Designing a minibinder against a DUF1203 domain-containing protein

An asparagine on a target loop, next to an arginine, marks this site on a DUF1203 domain-containing protein. Beside it lie a hydrophobic patch of strands and an acidic loop. All structures and outcomes here are computed predictions of the interface, not measurements.

Target sequence: MSTIRFIAMPTTLARHYQAGGPDANGQTPESQISDGDGVPCRHCLQNVKAGDKYLILSHRPFPAPQPYAETGPIFLHADECERYGETAEMPEMFRESRDYILRGYSCQDRIVYGTGGVIKTDDILDRAEELLKRDDVAYVHMRSARNNCFQCRIELP

Starting binder, 87 residues: QRSLDDVREVVLQFFRENAPPAGGEVDYDSPHETAASIAFYLQQRGGIRNVTPQLVLQFVKEKKENGRPDSLEAFAEALEKFLRENQ

Each variant is built on, and compared with, the best design so far, the current lead. All mutations are in the binder.

Phe14Tyr alters a helix 1 residue that only grazes the target's Asn147. The predicted binding verdict: improved. Tyr14 hydrogen-bonds to that asparagine, probably because the added hydroxyl reaches its amide. This becomes the current lead.

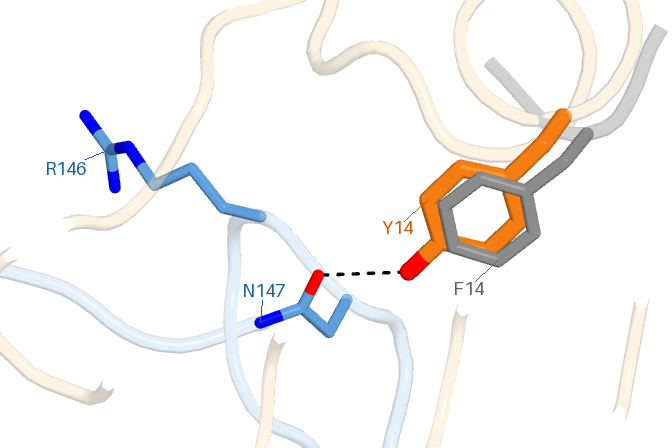
Phe14Tyr beside target Arg146 and Asn147, with the old side chain gray, the new one orange and target residues blue. Here and below, any dashes link polar atoms that lie close in one sampled model; the text goes by what most predictions agree on, which may be fewer bonds.

Ser37Gly removes a helix 2 side chain that rests against target Asn147 and hydrogen-bonds to its backbone. The modelled result is a loss relative to the current lead. Gly37 merely brushes target Pro73, and the binder's Glu33 also loses Asn147. The missing hydroxyl and glycine's flexibility may both contribute.

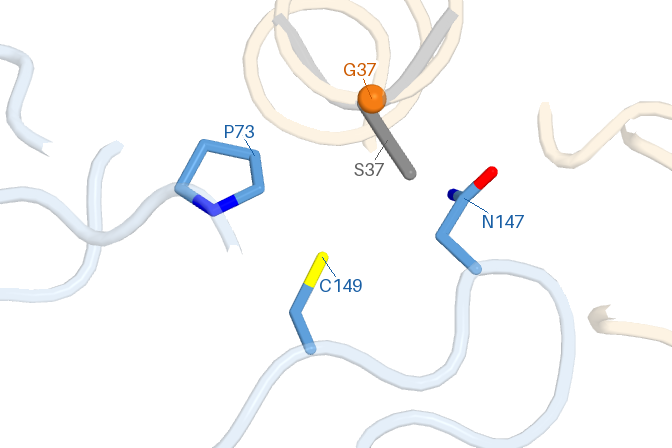
Ser37Gly with target Pro73, Asn147 and Cys149.

Ser37Arg puts a long, charged side chain at the same contact with target Asn147. The predicted outcome is a large loss. Arg37 keeps the backbone bond and adds a salt bridge to target Glu70, but the binder's His32 and Glu33 each lose a contact. Its bulk likely disturbs their fit.

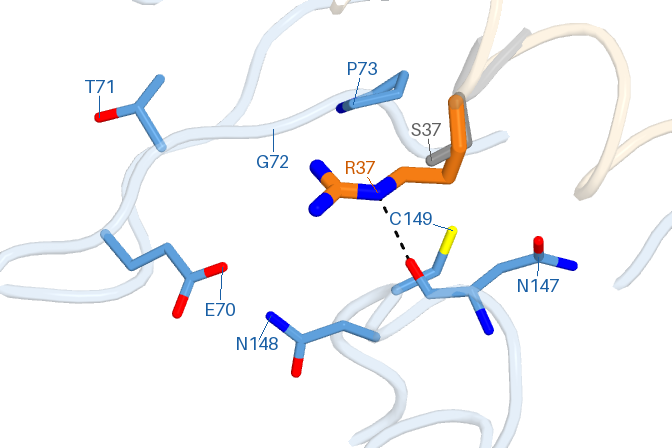
Ser37Arg with target Glu70, Pro73, Asn147 and Cys149.

Glu33Ile replaces a helix 2 residue that forms a salt bridge with target Arg42, hydrogen-bonds to Ser144, Asn147 and Gln151, and lies against Phe75 and Cys149. With it, the modelled hold on the target loosens sharply. No reliable pose emerges, presumably because isoleucine cannot satisfy those polar partners.

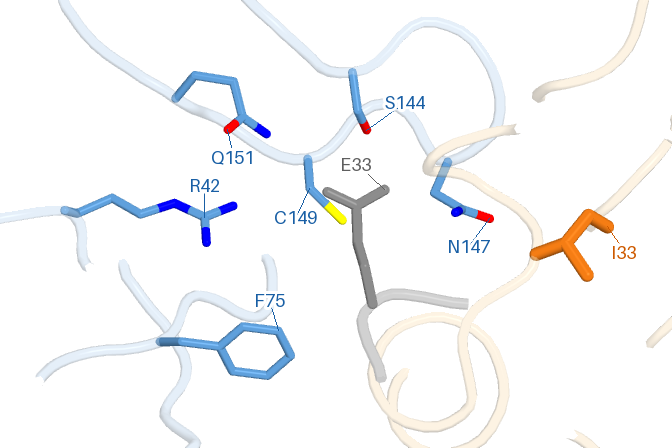
Glu33Ile laid onto the earlier design's pose, with target Arg42, Ser144, Asn147 and Gln151.

Asn18Pro changes a helix 1 residue that skims target residues Ala145 to Asn148. Taken on its own, it appears to disfavor predicted binding. Pro18 has no lasting contact, and the binder's Glu33 loses its bonds to target Ser144 and Asn147. Proline may distort the helix and shift the docking.

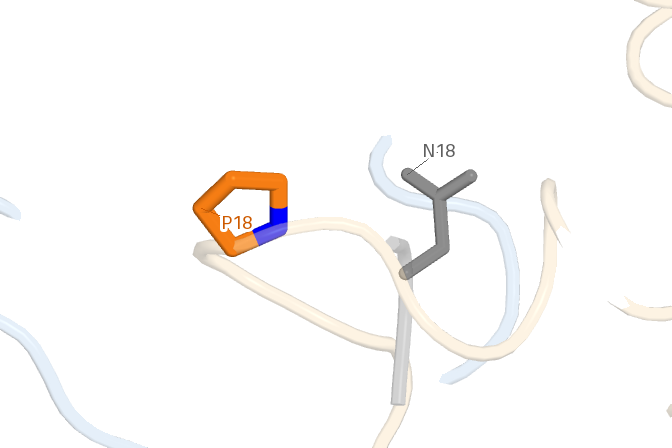
Asn18Pro, with the old binder laid onto the new pose and no target residue near enough to draw.

Lys61Asn swaps out the helix 3 lysine that pairs with target Asp35. The change seems to hurt computed binding. Asn61 makes no consistent contact, and the binder's Pro31 and His32 slip off target Asp37. A short, neutral side chain is probably a poor match for this acidic loop.

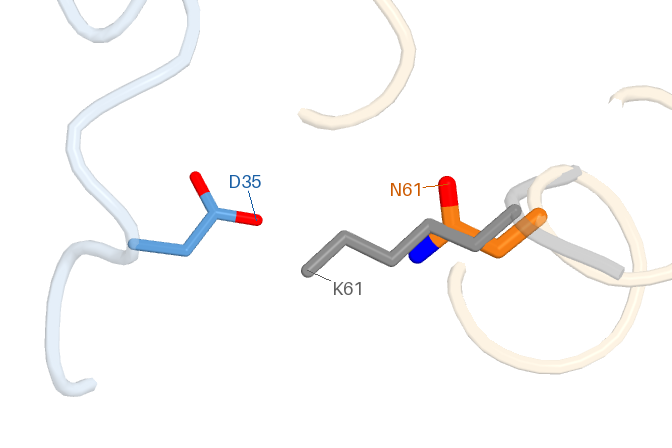
Lys61Asn with target Asp35.

Glu33Lys reverses the charge facing target Arg42, Ser144, Asn147 and Gln151. The predicted verdict: much worsened. The binder finds no dependable placement. Lysine would repel the arginine and cannot accept hydrogen bonds, so together with isoleucine it suggests a need for the carboxylate.

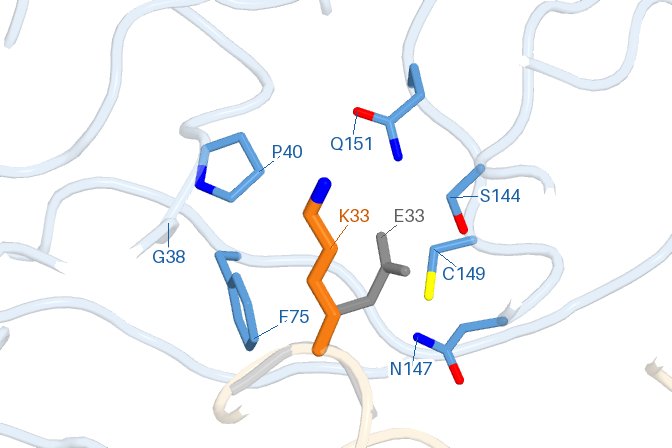
Glu33Lys with target Phe75, Ser144, Asn147 and Gln151.

Tyr14Gln replaces the tyrosine bonded to target Asn147. For this variant, modelled binding falls below the current lead. Gln14 keeps no stable contact. Polarity alone seems insufficient, and the rigid ring likely holds tyrosine's hydroxyl within reach.

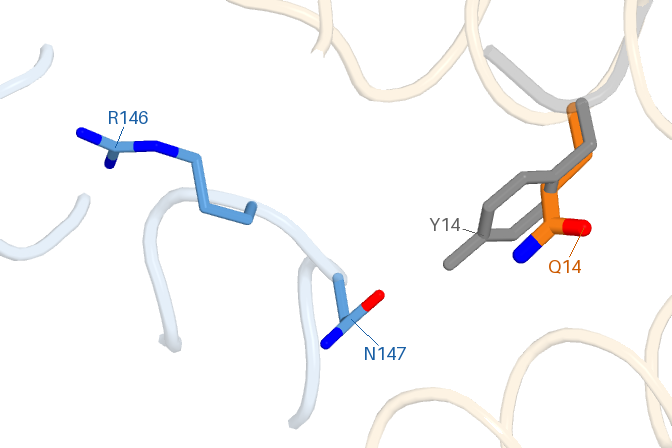
Tyr14Gln with target Arg146 and Asn147.

Ser37Leu puts a branched hydrocarbon where serine bonds to the backbone of target Asn147. Against the current lead, the computed outcome is a large loss. The pose becomes uncertain. As with arginine, crowding is a plausible cause, and leucine also forfeits the hydrogen bond.

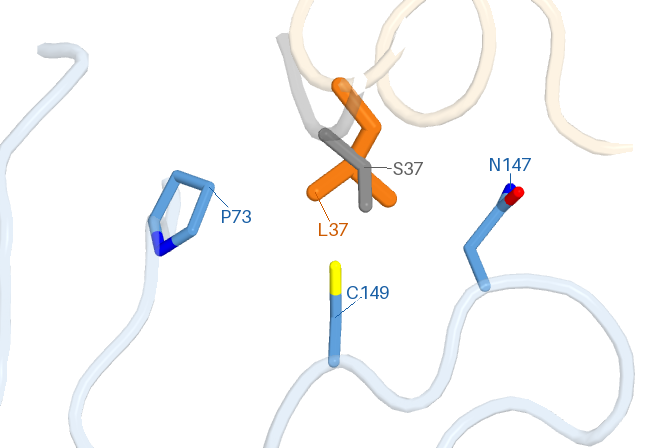
Ser37Leu with target Pro73, Asn147 and Cys149.

His32Phe changes a helix 2 residue that hydrogen-bonds to target Asp35 and Tyr54 while nestling against Asp37, Val39 and Phe75. With phenylalanine present, the predicted grip weakens greatly. No convincing complex forms, probably because the new ring has no nitrogens to serve those polar partners.

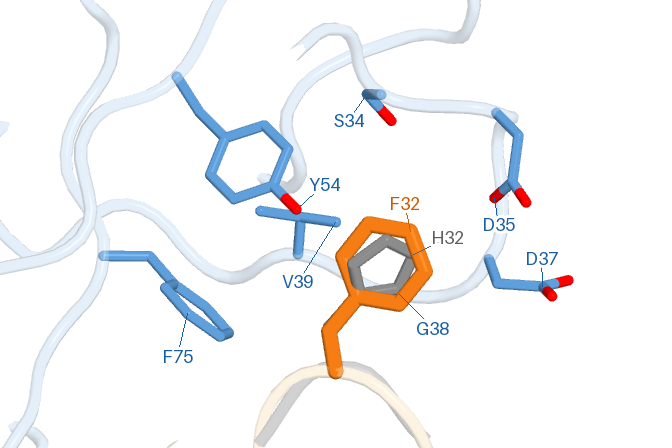
His32Phe with target Asp35, Asp37, Val39, Tyr54 and Phe75.

Thr34Trp enlarges a helix 2 residue that hydrogen-bonds to target Asn147. By itself, it appears to strongly disfavor modelled binding. There is no trustworthy pose to inspect, but the indole may simply not fit against that loop.

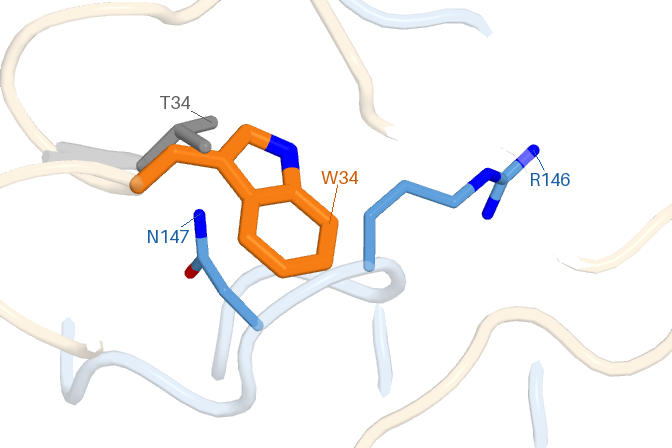
Thr34Trp with target Arg146 and Asn147.

His32Arg revisits the histidine bonded to target Asp35 and Tyr54. This change seems to hurt predicted binding. Arg32 forms a salt bridge with Asp35 and keeps Tyr54 and Phe75, but loses Asp37 and Val39, while the binder's Glu33 loses target Arg42. The pocket apparently suits a residue that is both compact and polar.

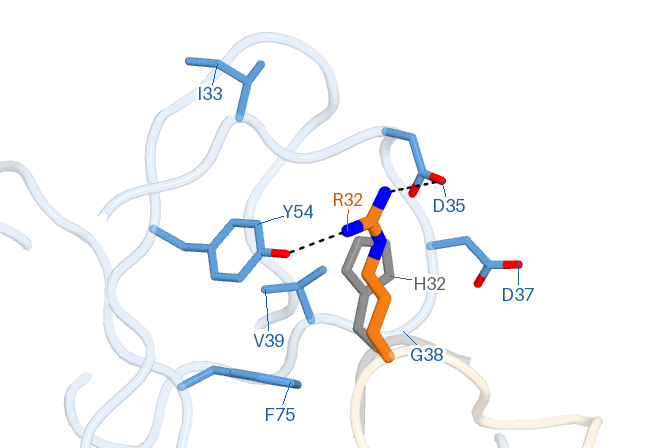
His32Arg with target Asp35, Asp37, Val39, Tyr54 and Phe75.

Pro31Ser alters a helix 2 proline that leans on target Asp37. The computed binding verdict: much worsened. The model cannot place the binder with confidence. That small contact hardly explains it; proline may instead set the backbone that presents the binder's His32 and Glu33.

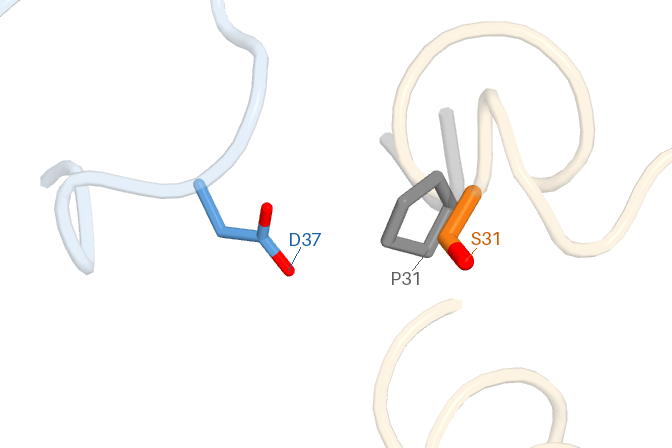
Pro31Ser with target Asp37.

Pro53Tyr changes a helix 3 residue lying against target Glu30 and Ile56. The predicted result is a gain over the current lead. Tyr53 covers target Gln32, Tyr54, Ile56 and Phe75 and hydrogen-bonds to Tyr54. The binder's His32 trades Tyr54 for the backbone of target Asp37, which Pro31 no longer touches. The ring likely buries more of the hydrophobic patch, and this variant takes over as lead.

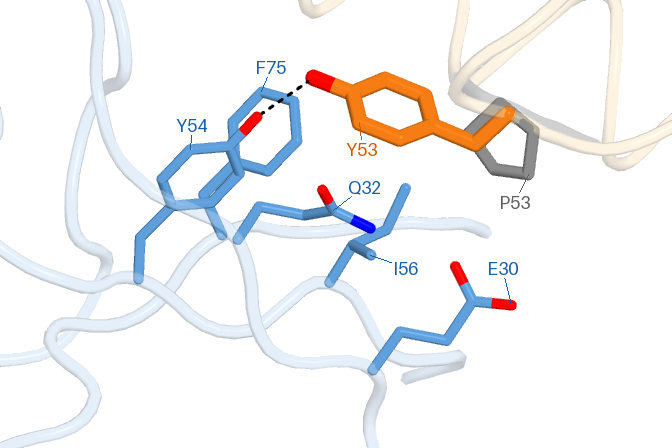
Pro53Tyr with target Glu30, Gln32, Tyr54, Ile56 and Phe75.

Asn18His returns to the residue that lightly touches target Arg146, Asn147 and Asn148. The modelled binding outcome is a gain. His18 settles against Asn147, and the binder's Phe40 picks up target Thr71. The ring probably adds contact without proline's backbone constraint. It is carried forward.

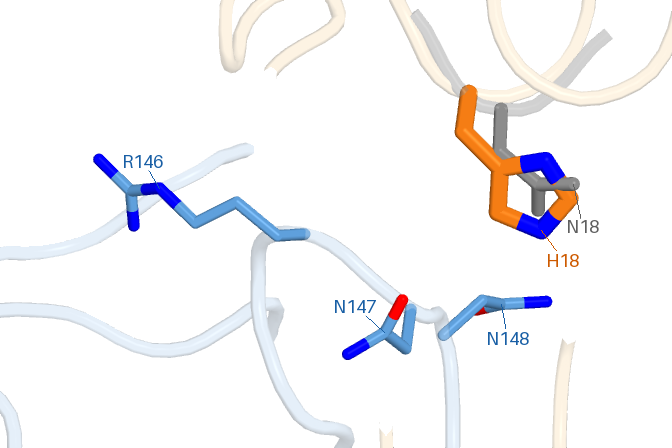
Asn18His with target Arg146, Asn147 and Asn148.

His18Tyr + Ser37Thr + Gln44Asp + Gln54Trp come together. Beforehand, the binder's His18 and Ser37 contact target Asn147, Gln44 grazes target Asn25, and Gln54 hydrogen-bonds to target Gln32. With the set present, the predicted hold tightens.

Tyr18 has no persistent contact, and Thr37 rests on target Asn147 without serine's backbone bond. Asp44 hydrogen-bonds to target Asn25, while Trp54 lies on target Gln32 and bonds through its backbone to Glu30. The binder's Pro20 now meets target Ile101, Asn147 and Asn148, although Tyr14 loses its hydrogen bond and Pro21 and Glu25 lose packing. No single mutation can take the credit, and the whole set joins the current lead.

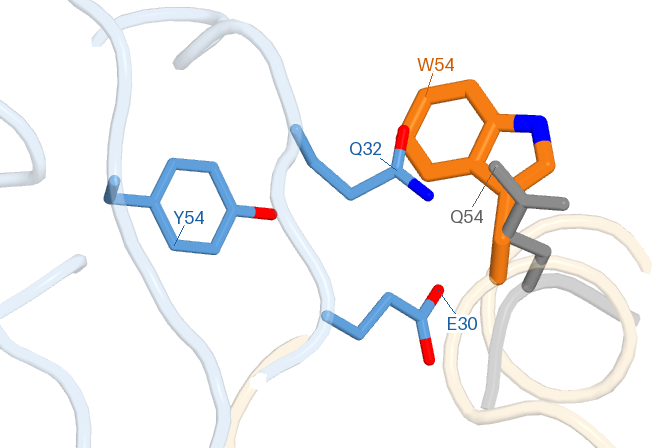
Gln54Trp with target Glu30, Gln32 and Tyr54.

Trp54Ser shrinks the residue lying on target Gln32 and backbone-bonded to Glu30. Taken alone, it appears neutral for predicted binding. Ser54 keeps the backbone bond and adds hydrogen bonds to both residues, which may offset the lost packing. The indole looks dispensable, but the current lead stays unchanged.

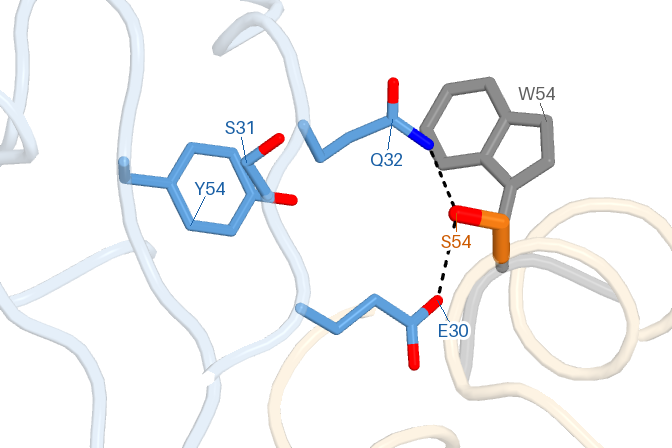
Trp54Ser with target Glu30, Ser31, Gln32 and Tyr54.

The best design overall is Phe14Tyr + Asn18Tyr + Ser37Thr + Gln44Asp + Pro53Tyr + Gln54Trp. It is predicted to bind far better than the start, with a confidently modelled interface.

Final binder: QRSLDDVREVVLQYFREYAPPAGGEVDYDSPHETAATIAFYLQDRGGIRNVTYWLVLQFVKEKKENGRPDSLEAFAEALEKFLRENQ

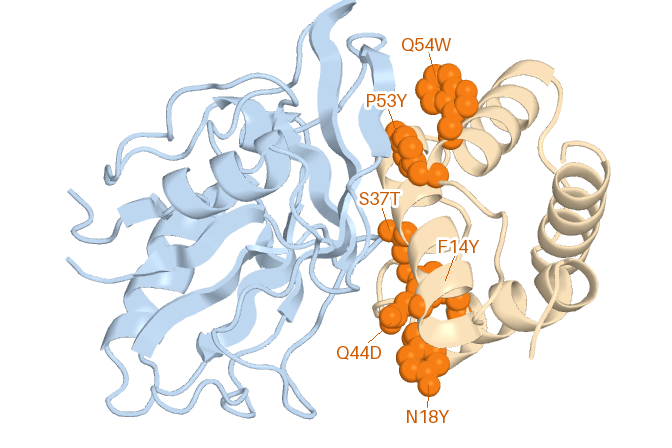
The final complex, target pale blue and binder pale orange, with side chains that differ from the start as orange spheres.

For this target, the predictions favor an interface centered on binder helix 2. That means glutamate at 33 for target Ser144 and Asn147, histidine at 32 for the Asp35 loop, and proline at 31. Small hydroxyl-bearing residues suit binder positions 34 and 37, beside target Asn147. From helix 3, tyrosine at 53 covers the patch around target Ile56 and Phe75, and lysine at 61 pairs with Asp35. The binder's Ala36 and Phe40 sit on target Pro73, though neither is varied here.

The edges look more flexible. Binder position 54 takes tryptophan or serine, and while Tyr14 and His18 each help predicted binding when introduced, neither position contacts the target steadily in the final design. The predictions argue against bulk at 34 or 37, glycine at 37, proline at 18, glutamine at 14, replacing Pro31 or His32, and losing the charge at 33 or 61.